# Designing a minibinder against a Pilibacter termitis zinc finger protein

A phenylalanine on one of the target's helices is the landmark of this site, touched by four side chains from the starting binder's first helix. The rest of the site mixes leucines and tyrosines with charged lysines and glutamates. The target is the topoisomerase DNA binding C4 zinc finger protein of Pilibacter termitis, or possibly one domain of it.

Target sequence: MTLLESLRYYADYLFHSQEYEKTGDIGEQHLYRELIALFGKKNIFRNLYLEKENGKTTEIDLLAIHSTGIYVFESKNYSGLIIGSTEERQWRQILGKKVYTFYNPILQNNMHIRALQGYLLEKYPNINYYSYIVFSIRCDLTEIETAQERTFVLKREFLKQNLTNILQSQEPILSEKEISTLSLFFKSKERPDETVRVQHNKNIQEALNRCPNCNGRLVVRYNKKTNQTFHGCENFPKCRYTKS

Starting minibinder, 93 residues: DESEVLDAAIELLLLHIADIARKVKDEKERQALRDAFRKSSRKLEEAKKTGDEAEMRKIIRELIKVLKPYHDKGLIDDMFYEFLNNVEEQLNQ

Structure prediction before any mutation:
Amino acid sequence: MTLLESLRYYADYLFHSQEYEKTGDIGEQHLYRELIALFGKKNIFRNLYLEKENGKTTEIDLLAIHSTGIYVFESKNYSGLIIGSTEERQWRQILGKKVYTFYNPILQNNMHIRALQGYLLEKYPNINYYSYIVFSIRCDLTEIETAQERTFVLKREFLKQNLTNILQSQEPILSEKEISTLSLFFKSKERPDETVRVQHNKNIQEALNRCPNCNGRLVVRYNKKTNQTFHGCENFPKCRYTKS
Amino acid sequence: DESEVLDAAIELLLLHIADIARKVKDEKERQALRDAFRKSSRKLEEAKKTGDEAEMRKIIRELIKVLKPYHDKGLIDDMFYEFLNNVEEQLNQ
């Protein structure tokens, strides 16, 4: 078996393997289908598991590679009014009378990009990274303020036009060979061993401030006796977990 | 042609060295992986300037020796380990 045949055999294994069970939501699936048309299926990678500098893993929802750089996507399948800015640690979702908080997805994608740079910066110092935060068409983003280069917060309906303009306007910085090599590596990161997946999912639940009893979202509630707010499980009274 | 394939193989091996370096807990071991990464990167850039395919094959052998012990530690999966074995076997012909 020649060196080229060995590379092709390994590539065939990686790309012919069935995708493991999808854990993302329907918004992520819609995003994936749109990206196939723009980048080609072989240049898109889903649910990549990367090591951070602290030794913990991070998961990238969707990554696309192109001659112009690396495109990192975070999908949020939320509705309602979204409020936030580039620097705020928590963003808010207003859904009728309820207010939910969630980690700033710009900061989340910044962590994903830093993890990528930990692997790539020394050999590929000139890669441009494009951060895309893609919300459901049912969101209102009028209260979002962004002030970060190569960072886009938009509704899915505007994604194709925005990406088409960016891909056409940016200079190529990666050769086809570099794209092929990086794609093999990214494809190998889509299939972490089960222990890594289990620990990552546990860490995500802790980081997202999820209810440890039922995995429900934690919501801001008011305690009339103490005159203070607290975080309670959205499944109250079926789940009575609280966090101060 | 052959130089391009050798280059792609070395770049892939270097990416996996970087991956393992981020996973190991021992700082001396991590530094040794980083040193191997940088040494092989410099050798590759020199070999590319002259099209020195024999040097590129030597780099591949060196990187495989660095990588293979990590299979027993669970940091290299079975298919990538098989790839390493196939390449090593081919280069020893």
């Amino acid at each position: 078996m020649t060196l080229l045949e060995s590379l092709r055999y390994y590539a065939d294994y990686l790309f012919h393997s069935q995708e493991y069970e999808k854990t993302g939501d329907i918004g992520e699936q819609h995003l994936y289908r749109e990206l196939i048309a723009l980048f080609g299926k072989k240049n898109i990678f889903r649910n990549l598991y990367l090591e951070k500098e602290n030794g913990k893993t991070t998961e990238i929802d969707l990554l696309a590679i192109h001659s112009t750089g690396i495109y990192v996507f975070e999908s949020k399948n939320y509705s309602g009014l979204i409020i936030g800015s580039t620097e705020e640690r928590q963003w808010r979702q207003i859904l009728g009378k309820k207010v939910y908080t969630f980690y700033n997805p710009i900061l989340q994608n910044n962590m994903h990009i830093r993890a990528l740079q930990g692997y790539l910066l020394e050999k590929y110092p000139n890669i441009n990274y494009y951060s895309y935060i893609v919300f459901s068409i049912r969101c209102d983003l009028t209260e979002i303020e962004t002030a970060q280069e190569r960072t886009f917060v938009l509704k899915r309906e505007f994604l194709k036009q925005n990406l088409t303009n960016i891909l056409q306007s940016q200079e190529p910085i990666l050769s086809e060979k570099e794209i092929s090599t990086l794609s093999l590596f990214f494809k190998s990161k889509e299939r972490p061993d089960e222990t890594v997946r289990v620990q990552h999912n546990k860490n995500i639940q802790e980081a997202l401030n999820r209810c440890p009893n039922c995995n429900g979202r934690l919501v801001v509630r008011y305690n009339k006796k103490t005159n203070q707010t607290f975080h309670g499980c959205e499944n109250f009274p079926k789940c009575r977990y609280t966090k101060s | 042609d052959e130089s391009e394939v050798l280059d792609a193989a070395i770049e892939l091996l270097l990416l996996h060295i970087a991956d393992i370096a981020r996973k190991v807990k021992d700082e001396k071991e991590r530094q040794a992986l980083r040193d191997a990464f940088r040494k092989s990167s410099r050798k590759l850039e020199e070999a590319k300037k002259t099209g020195d395919e024999a040097e590129m094959r030597k780099i591949i052998r060196e990187l495989i020796k660095v990588l293979k012990p990590y299979h027993d530690k669970g940091l290299i999966d079975d298919m990538f380990y098989e790839f390493l074995n196939n390449v090593e076997e081919q280069l020893n012909q």

All structures and outcomes here come from a structural model, so they are plausible predictions that no experiment has checked. Every swap is in the binder, and each mutant is compared with the parent sequence, the best design up to that point.

## 1. Glu11Asp and Phe37Gln

The Glu11Asp, Phe37Gln mutant comes out far behind in the prediction. In the parent sequence, Glu11 forms a salt bridge with target Lys123 and a hydrogen bond to target Tyr124, while Phe37 lies against target Glu122 and Lys123. Shortening the acid or removing the ring could disturb this cluster, but the mutant has no reliable placement to inspect.

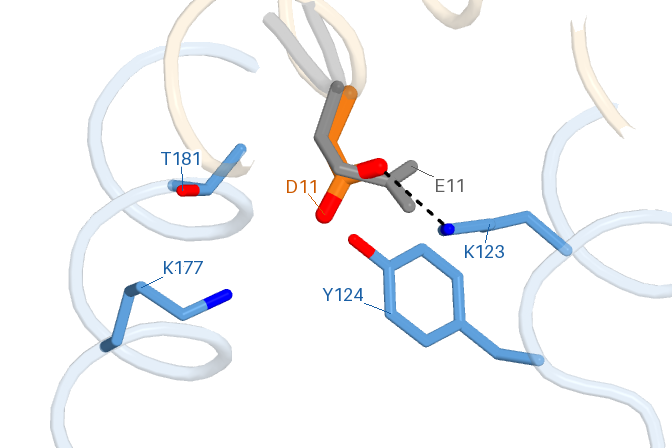
Glu11Asp near target Lys123, Tyr124, Lys177 and Thr181, with the old side chain gray, the new one orange and target residues blue. Throughout, dashed lines are the polar contacts of just the one model drawn; a bond that most other predictions lack is treated as absent in the text.

## 2. His16Asn and Gln90Glu

With His16Asn and Gln90Glu, the design comes out behind. Binder His16 rests on target Phe185, which the smaller asparagine only grazes, whereas position 90 keeps its contact with target Thr2. Lost ring packing is a reasonable explanation, though the added charge may also matter.

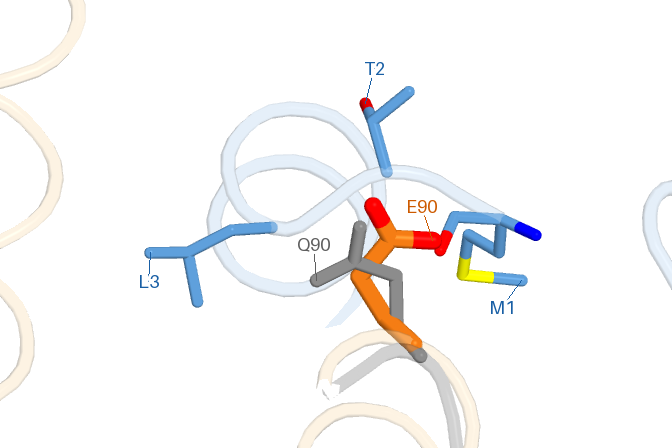
Gln90Glu beside target Met1, Thr2 and Leu3, with the old binder superposed on the new pose.

## 3. Ala8Ile and Met79Ala

Ala8Ile with Met79Ala comes out ahead in the prediction. Binder Ala8 hardly reaches target Thr181, but isoleucine packs against target Leu7 and Lys177. Binder Ala79 keeps methionine's contact with target Tyr13 and gives up target Tyr9. Elsewhere, binder Asp7 and Ser41 pick up target Lys177 and Lys123 respectively, and binder Glu11 loses its hydrogen bond.

Filling spare room with a hydrophobic side chain is an appealing explanation, but neither swap is tested alone. Both enter the parent sequence.

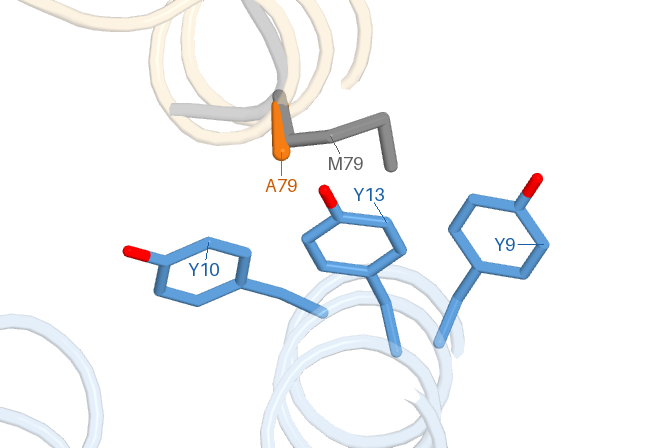
Met79Ala with target Tyr9, Tyr10 and Tyr13.

## 4. Glu11Asp and Ala21Gly

Pairing Glu11Asp with Ala21Gly leaves the prediction about level, and the parent sequence stands. Aspartate still bridges to target Lys123, although binder Ser41 loses that lysine, and position 21 has no lasting contact either way. Since the shorter acid is tolerated here, suspicion in mutant 1 shifts toward Phe37Gln, with the caveat that the parent sequence has changed.

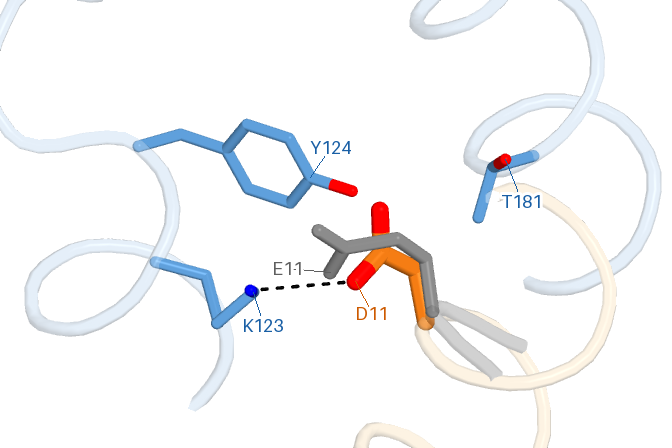
Glu11Asp among target Lys123, Tyr124 and Thr181.

## 5. His16Thr and Lys23Tyr

His16Thr and Lys23Tyr put the mutant far behind, with no dependable bound arrangement. In the parent sequence, His16 contacts target Phe185, and Lys23 lies against target Glu51, close to the like charge of target Lys189. Any relief of that repulsion seems outweighed, perhaps by losing the histidine ring again, perhaps by tyrosine's bulk.

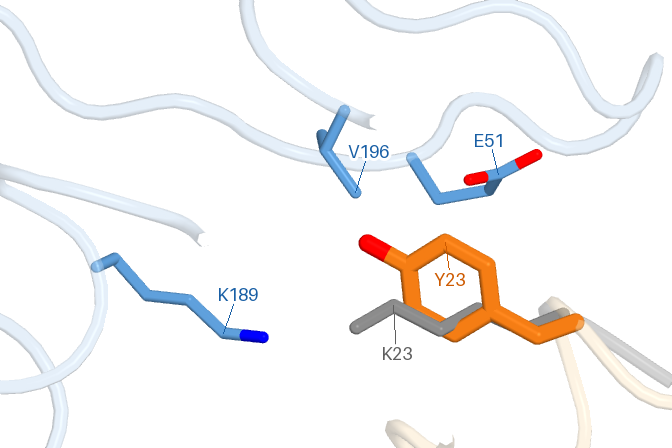
Lys23Tyr near target Glu51, Lys189 and Val196.

## 6. Glu4Leu and Leu15Ile

The prediction places Glu4Leu with Leu15Ile far behind, and cannot settle how it sits on the target. Binder Glu4 normally meets target Lys177, and binder Leu15 meets target Phe185. One swap removes an acid beside a positive charge; the other moves a branch next to the backbone, which changes the packing shape and suits a helix less well. Either could be responsible.

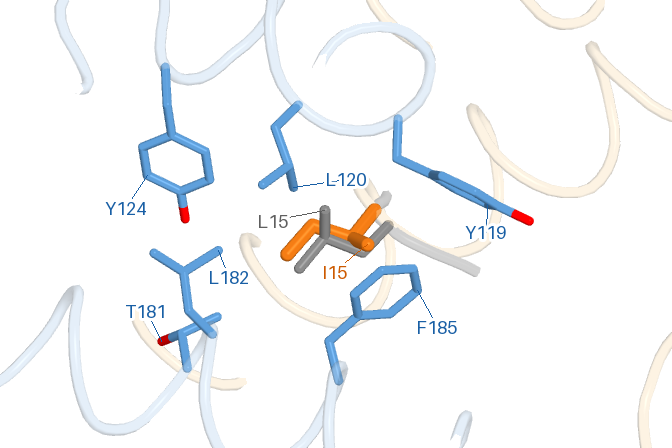
Leu15Ile with target Tyr119, Leu120, Leu182 and Phe185.

## 7. Leu14Ile and Phe80Val

Leu14Ile plus Phe80Val comes out far behind, without a trustworthy model of the complex. Binder Leu14 only brushes target Lys123, whereas binder Phe80 leans on target Tyr10. Valine has much less reach and surface than a phenyl ring, making position 80 the likelier source of trouble.

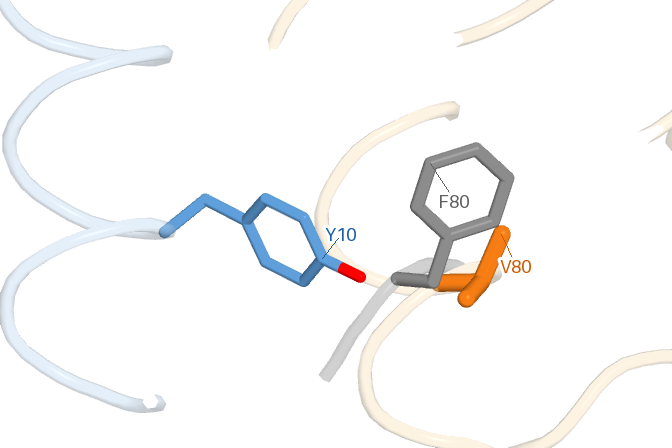
Phe80Val opposite target Tyr10.

## 8. Leu14Ile and Gln90His

The mutant carrying Leu14Ile and Gln90His roughly ties with the parent sequence and is not kept. Binder Ile14 makes no persistent contact. Histidine retains glutamine's contact with target Thr2, adds target Met1 and Leu3, and hydrogen-bonds to that methionine's backbone, all without a net predicted benefit. The tolerance of Leu14Ile here strengthens the case against Phe80Val.

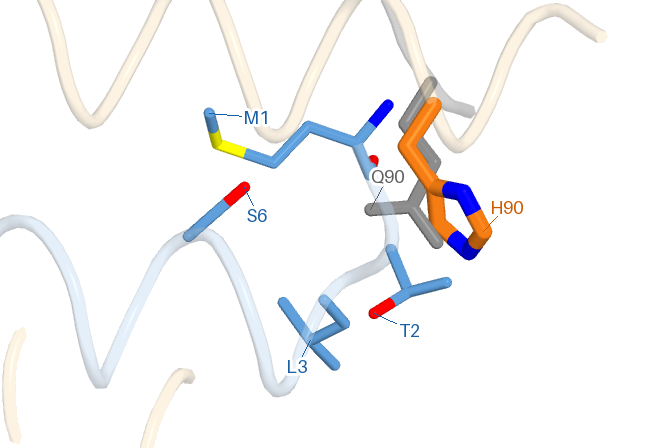
Gln90His beside target Met1, Thr2, Leu3 and Ser6.

## 9. Leu12Glu and Glu45Arg

Together, Leu12Glu and Glu45Arg fall far behind in the prediction, and no convincing placement emerges. Binder Leu12 sits among target Tyr10, Leu184 and Phe185, where a carboxylate would probably shed water with no charged partner in return. Binder Glu45 pairs with target Lys123, so arginine would turn attraction into repulsion. Both are plausible causes.

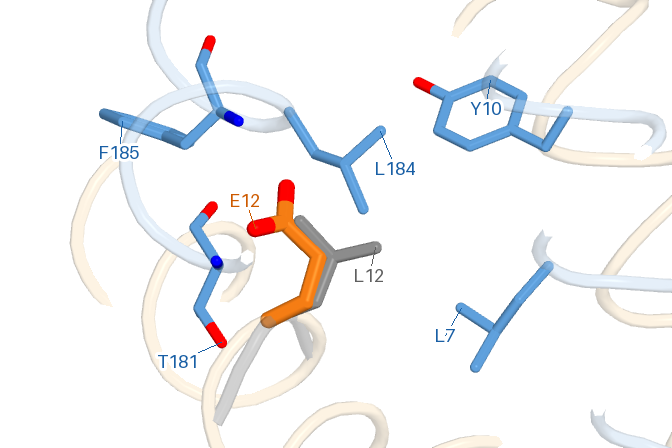
Leu12Glu, superposed on the earlier pose, among target Tyr10, Leu184 and Phe185.

## 10. Leu12Tyr and Ser41Gln

Leu12Tyr with Ser41Gln lands far behind, its position on the target uncertain. Tyrosine may be too large or too polar for the space that binder Leu12 fills between target Tyr10, Leu184 and Phe185. Glutamine could equally crowd target Lys123, which the small binder Ser41 already touches.

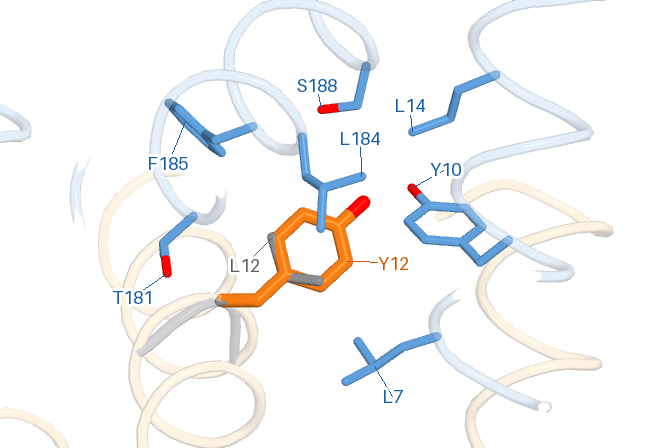
Leu12Tyr, superposed on the earlier pose, with target Leu7, Tyr10, Leu184 and Phe185.

## 11. Arg22Tyr

The single swap Arg22Tyr comes out far behind in the prediction. Arginine hydrogen-bonds to the backbone of target Glu51 and Gly118 and lies against both, as well as target Tyr119. Tyrosine keeps that packing and adds target Glu53, but bonds only to the glycine. Elsewhere, binder Glu11 gains packing on target Lys123 as binder Ser41 loses it. Giving up a hydrogen bond and a positive charge near acidic residues may contribute, though the contacts hardly explain so large a drop.

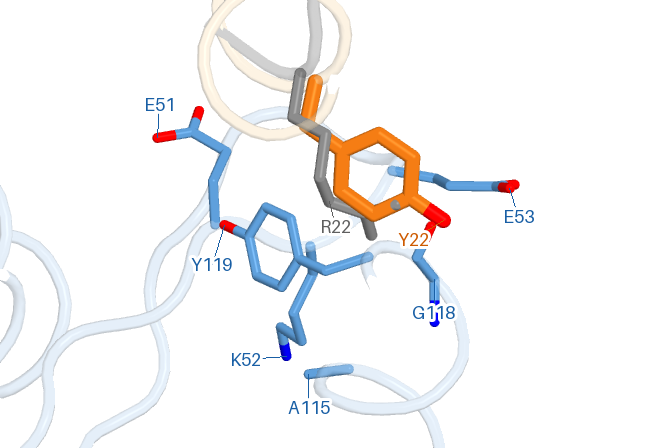
Arg22Tyr with target Glu51, Glu53, Gly118 and Tyr119.

## 12. Leu14Val and Lys23Arg

Combining Leu14Val and Lys23Arg leaves the design far behind. Position 14 still just skims target Lys123, but binder Arg23 loses target Glu51 and sits near the positive charges of target Lys189 and Arg191. Nearby, binder Asp19 comes off target Phe185 and binder Arg22 loses its bond to target Glu51, while contacts at the target's N-terminus reshuffle. Repulsion may be unsettling the helix, and valine's low helix propensity could add to that.

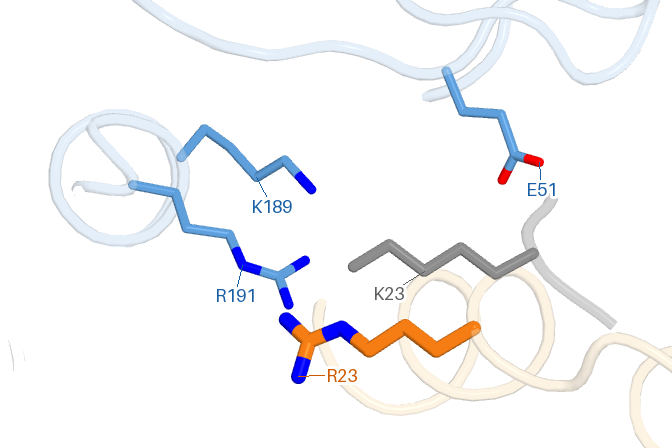
Lys23Arg near target Glu51, Lys189 and Arg191.

## 13. Leu6Phe and Ala9Leu

Leu6Phe and Ala9Leu make little difference to the prediction and are not carried forward. Both original residues touch target Leu3. Phenylalanine keeps that contact, the new leucine loses it, and binder Leu91 gains it, so the extra bulk seems merely to redistribute the packing.

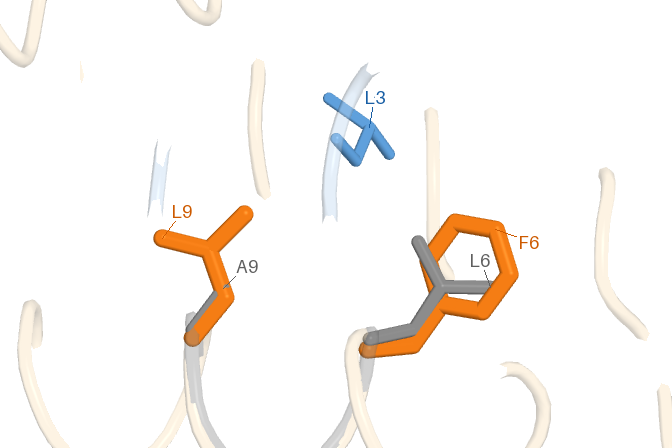
Leu6Phe and Ala9Leu around target Leu3, with the old binder superposed on the new pose.

## 14. Val5Ala

Val5Ala comes out about even with the parent sequence, which keeps its valine. Alanine still reaches target Leu3 and Leu4, suggesting that valine's two extra carbons contribute little here.

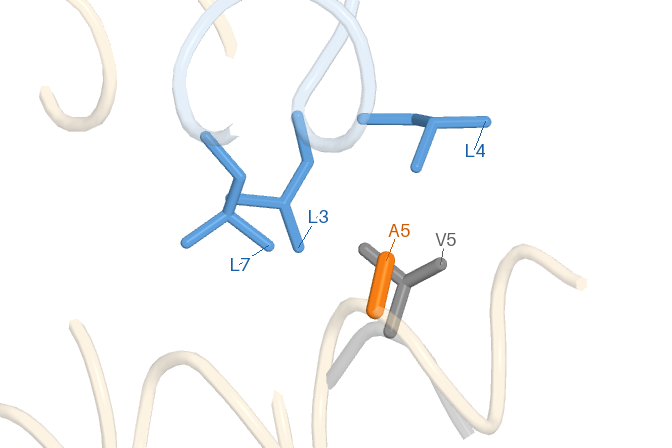
Val5Ala beside target Leu3, Leu4 and Leu7.

## 15. Leu15Ile and Phe80Gln

With Leu15Ile and Phe80Gln, the mutant trails far behind and cannot be placed reliably. The swaps alter the binder's partners for two target rings, Phe185 and Tyr10. Both positions have now featured in two large setbacks, which suggests sensitivity, although neither has been changed alone.

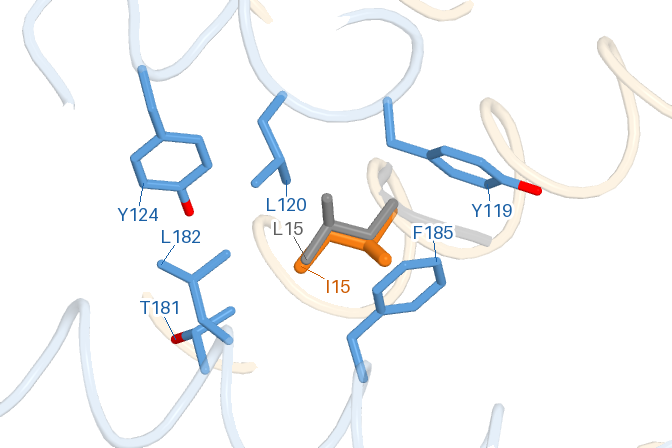
Leu15Ile, superposed on the earlier pose, near target Tyr119, Leu182 and Phe185.

## 16. Ala18Ile and Arg22Tyr

The Ala18Ile, Arg22Tyr mutant comes out ahead in the prediction and becomes the parent sequence. Isoleucine packs against target Tyr119, which alanine scarcely reached. Binder Tyr22 spreads across target Glu51, Lys52, Glu53, Gly118 and Tyr119, again keeping only the backbone bond to the glycine, and binder Asp19 gains packing with target Lys189.

Arg22Tyr alone fell far behind the same parent sequence, so Ala18Ile makes the difference. It may fill a gap beside target Tyr119, letting the new ring join a continuous packed surface. Whether isoleucine would also help alongside arginine is untested.

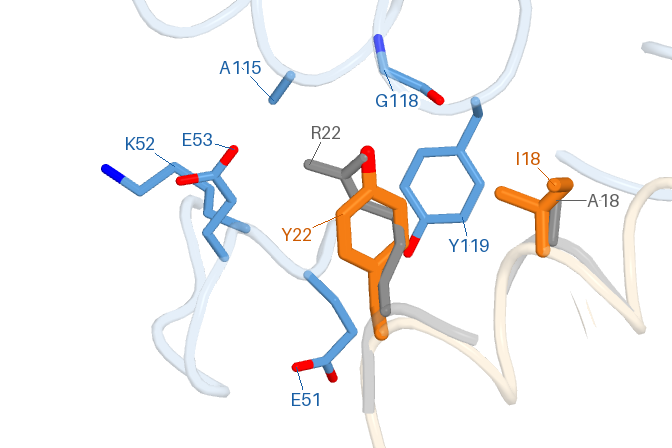
Ala18Ile and Arg22Tyr with target Glu51, Lys52, Glu53, Gly118 and Tyr119.

## 17. Glu4Asp

Glu4Asp moves the design ahead in the prediction and is kept. In the parent sequence, glutamate touches target Lys177 but lacks the salt bridge it had in the starting design; aspartate makes both contacts. The shorter, less flexible side chain probably holds its charge in a better position for the lysine.

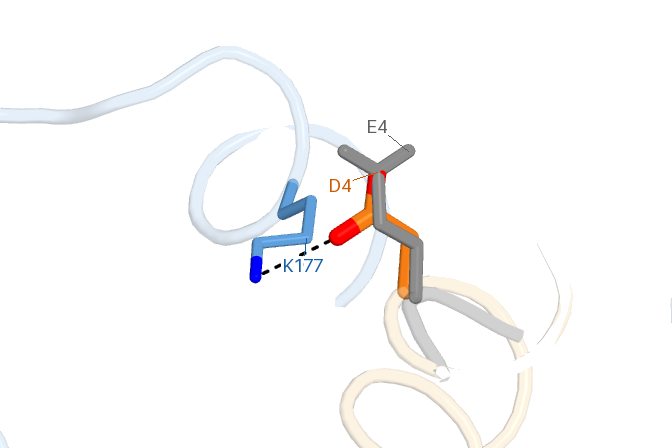
Glu4Asp facing target Lys177.

## 18. Leu6Tyr and Asp7Gly

Leu6Tyr with Asp7Gly comes out behind. Tyrosine preserves the contact with target Leu3, but glycine forfeits the salt bridge that binder Asp7 now makes with target Lys177. Binder Glu11 also shifts its packing from target Thr181 to target Lys123, which binder Phe37 no longer touches. The lost charge pair and glycine's tendency to loosen helices are likely causes, though the tyrosine cannot be cleared.

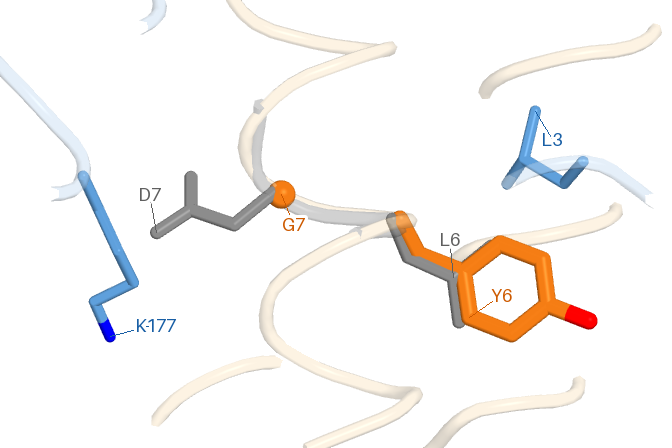
Leu6Tyr and Asp7Gly with target Leu3 and Lys177.

## The resulting design

The best design is mutant 17, which carries Glu4Asp, Ala8Ile, Ala18Ile, Arg22Tyr and Met79Ala. It comes out far ahead of the start in the prediction, with a confidently modelled interface.

Final sequence: DESDVLDIAIELLLLHIIDIAYKVKDEKERQALRDAFRKSSRKLEEAKKTGDEAEMRKIIRELIKVLKPYHDKGLIDDAFYEFLNNVEEQLNQ

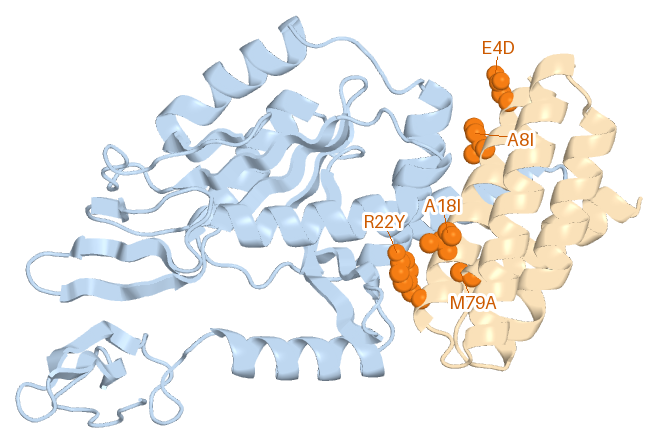
The final complex, with the target pale blue, the binder pale orange and side chains that differ from the start as orange spheres.

## What this target wants from a binder

The predictions favor a closely fitted, mostly hydrophobic face on the binder's first helix: Ile8 against target Leu7, and binder Leu12, Leu15 and His16 around target Phe185. Binder Ile18 and Tyr22 cover target Tyr119, with the tyrosine favored only in the isoleucine's company. Rings appear worth keeping at binder 80, against target Tyr10, and binder 37, against target Glu122 and Lys123, while alanine suffices at binder 79.

Around that face, the predictions favor acids opposite the target's lysines. Binder Asp4 and Asp7 pair with target Lys177, binder Glu11 and Glu45 with target Lys123, and binder Asp19, never varied, with target Lys189.

Judging from paired swaps, the changes to avoid in the binder are charge or a bulky ring at 12, branching next to the backbone at 15, loss of the rings at 16, 37 and 80, arginine or tyrosine at 23, and removal of the lysine-facing acids. Extra bulk around target Leu3 brings no predicted gain.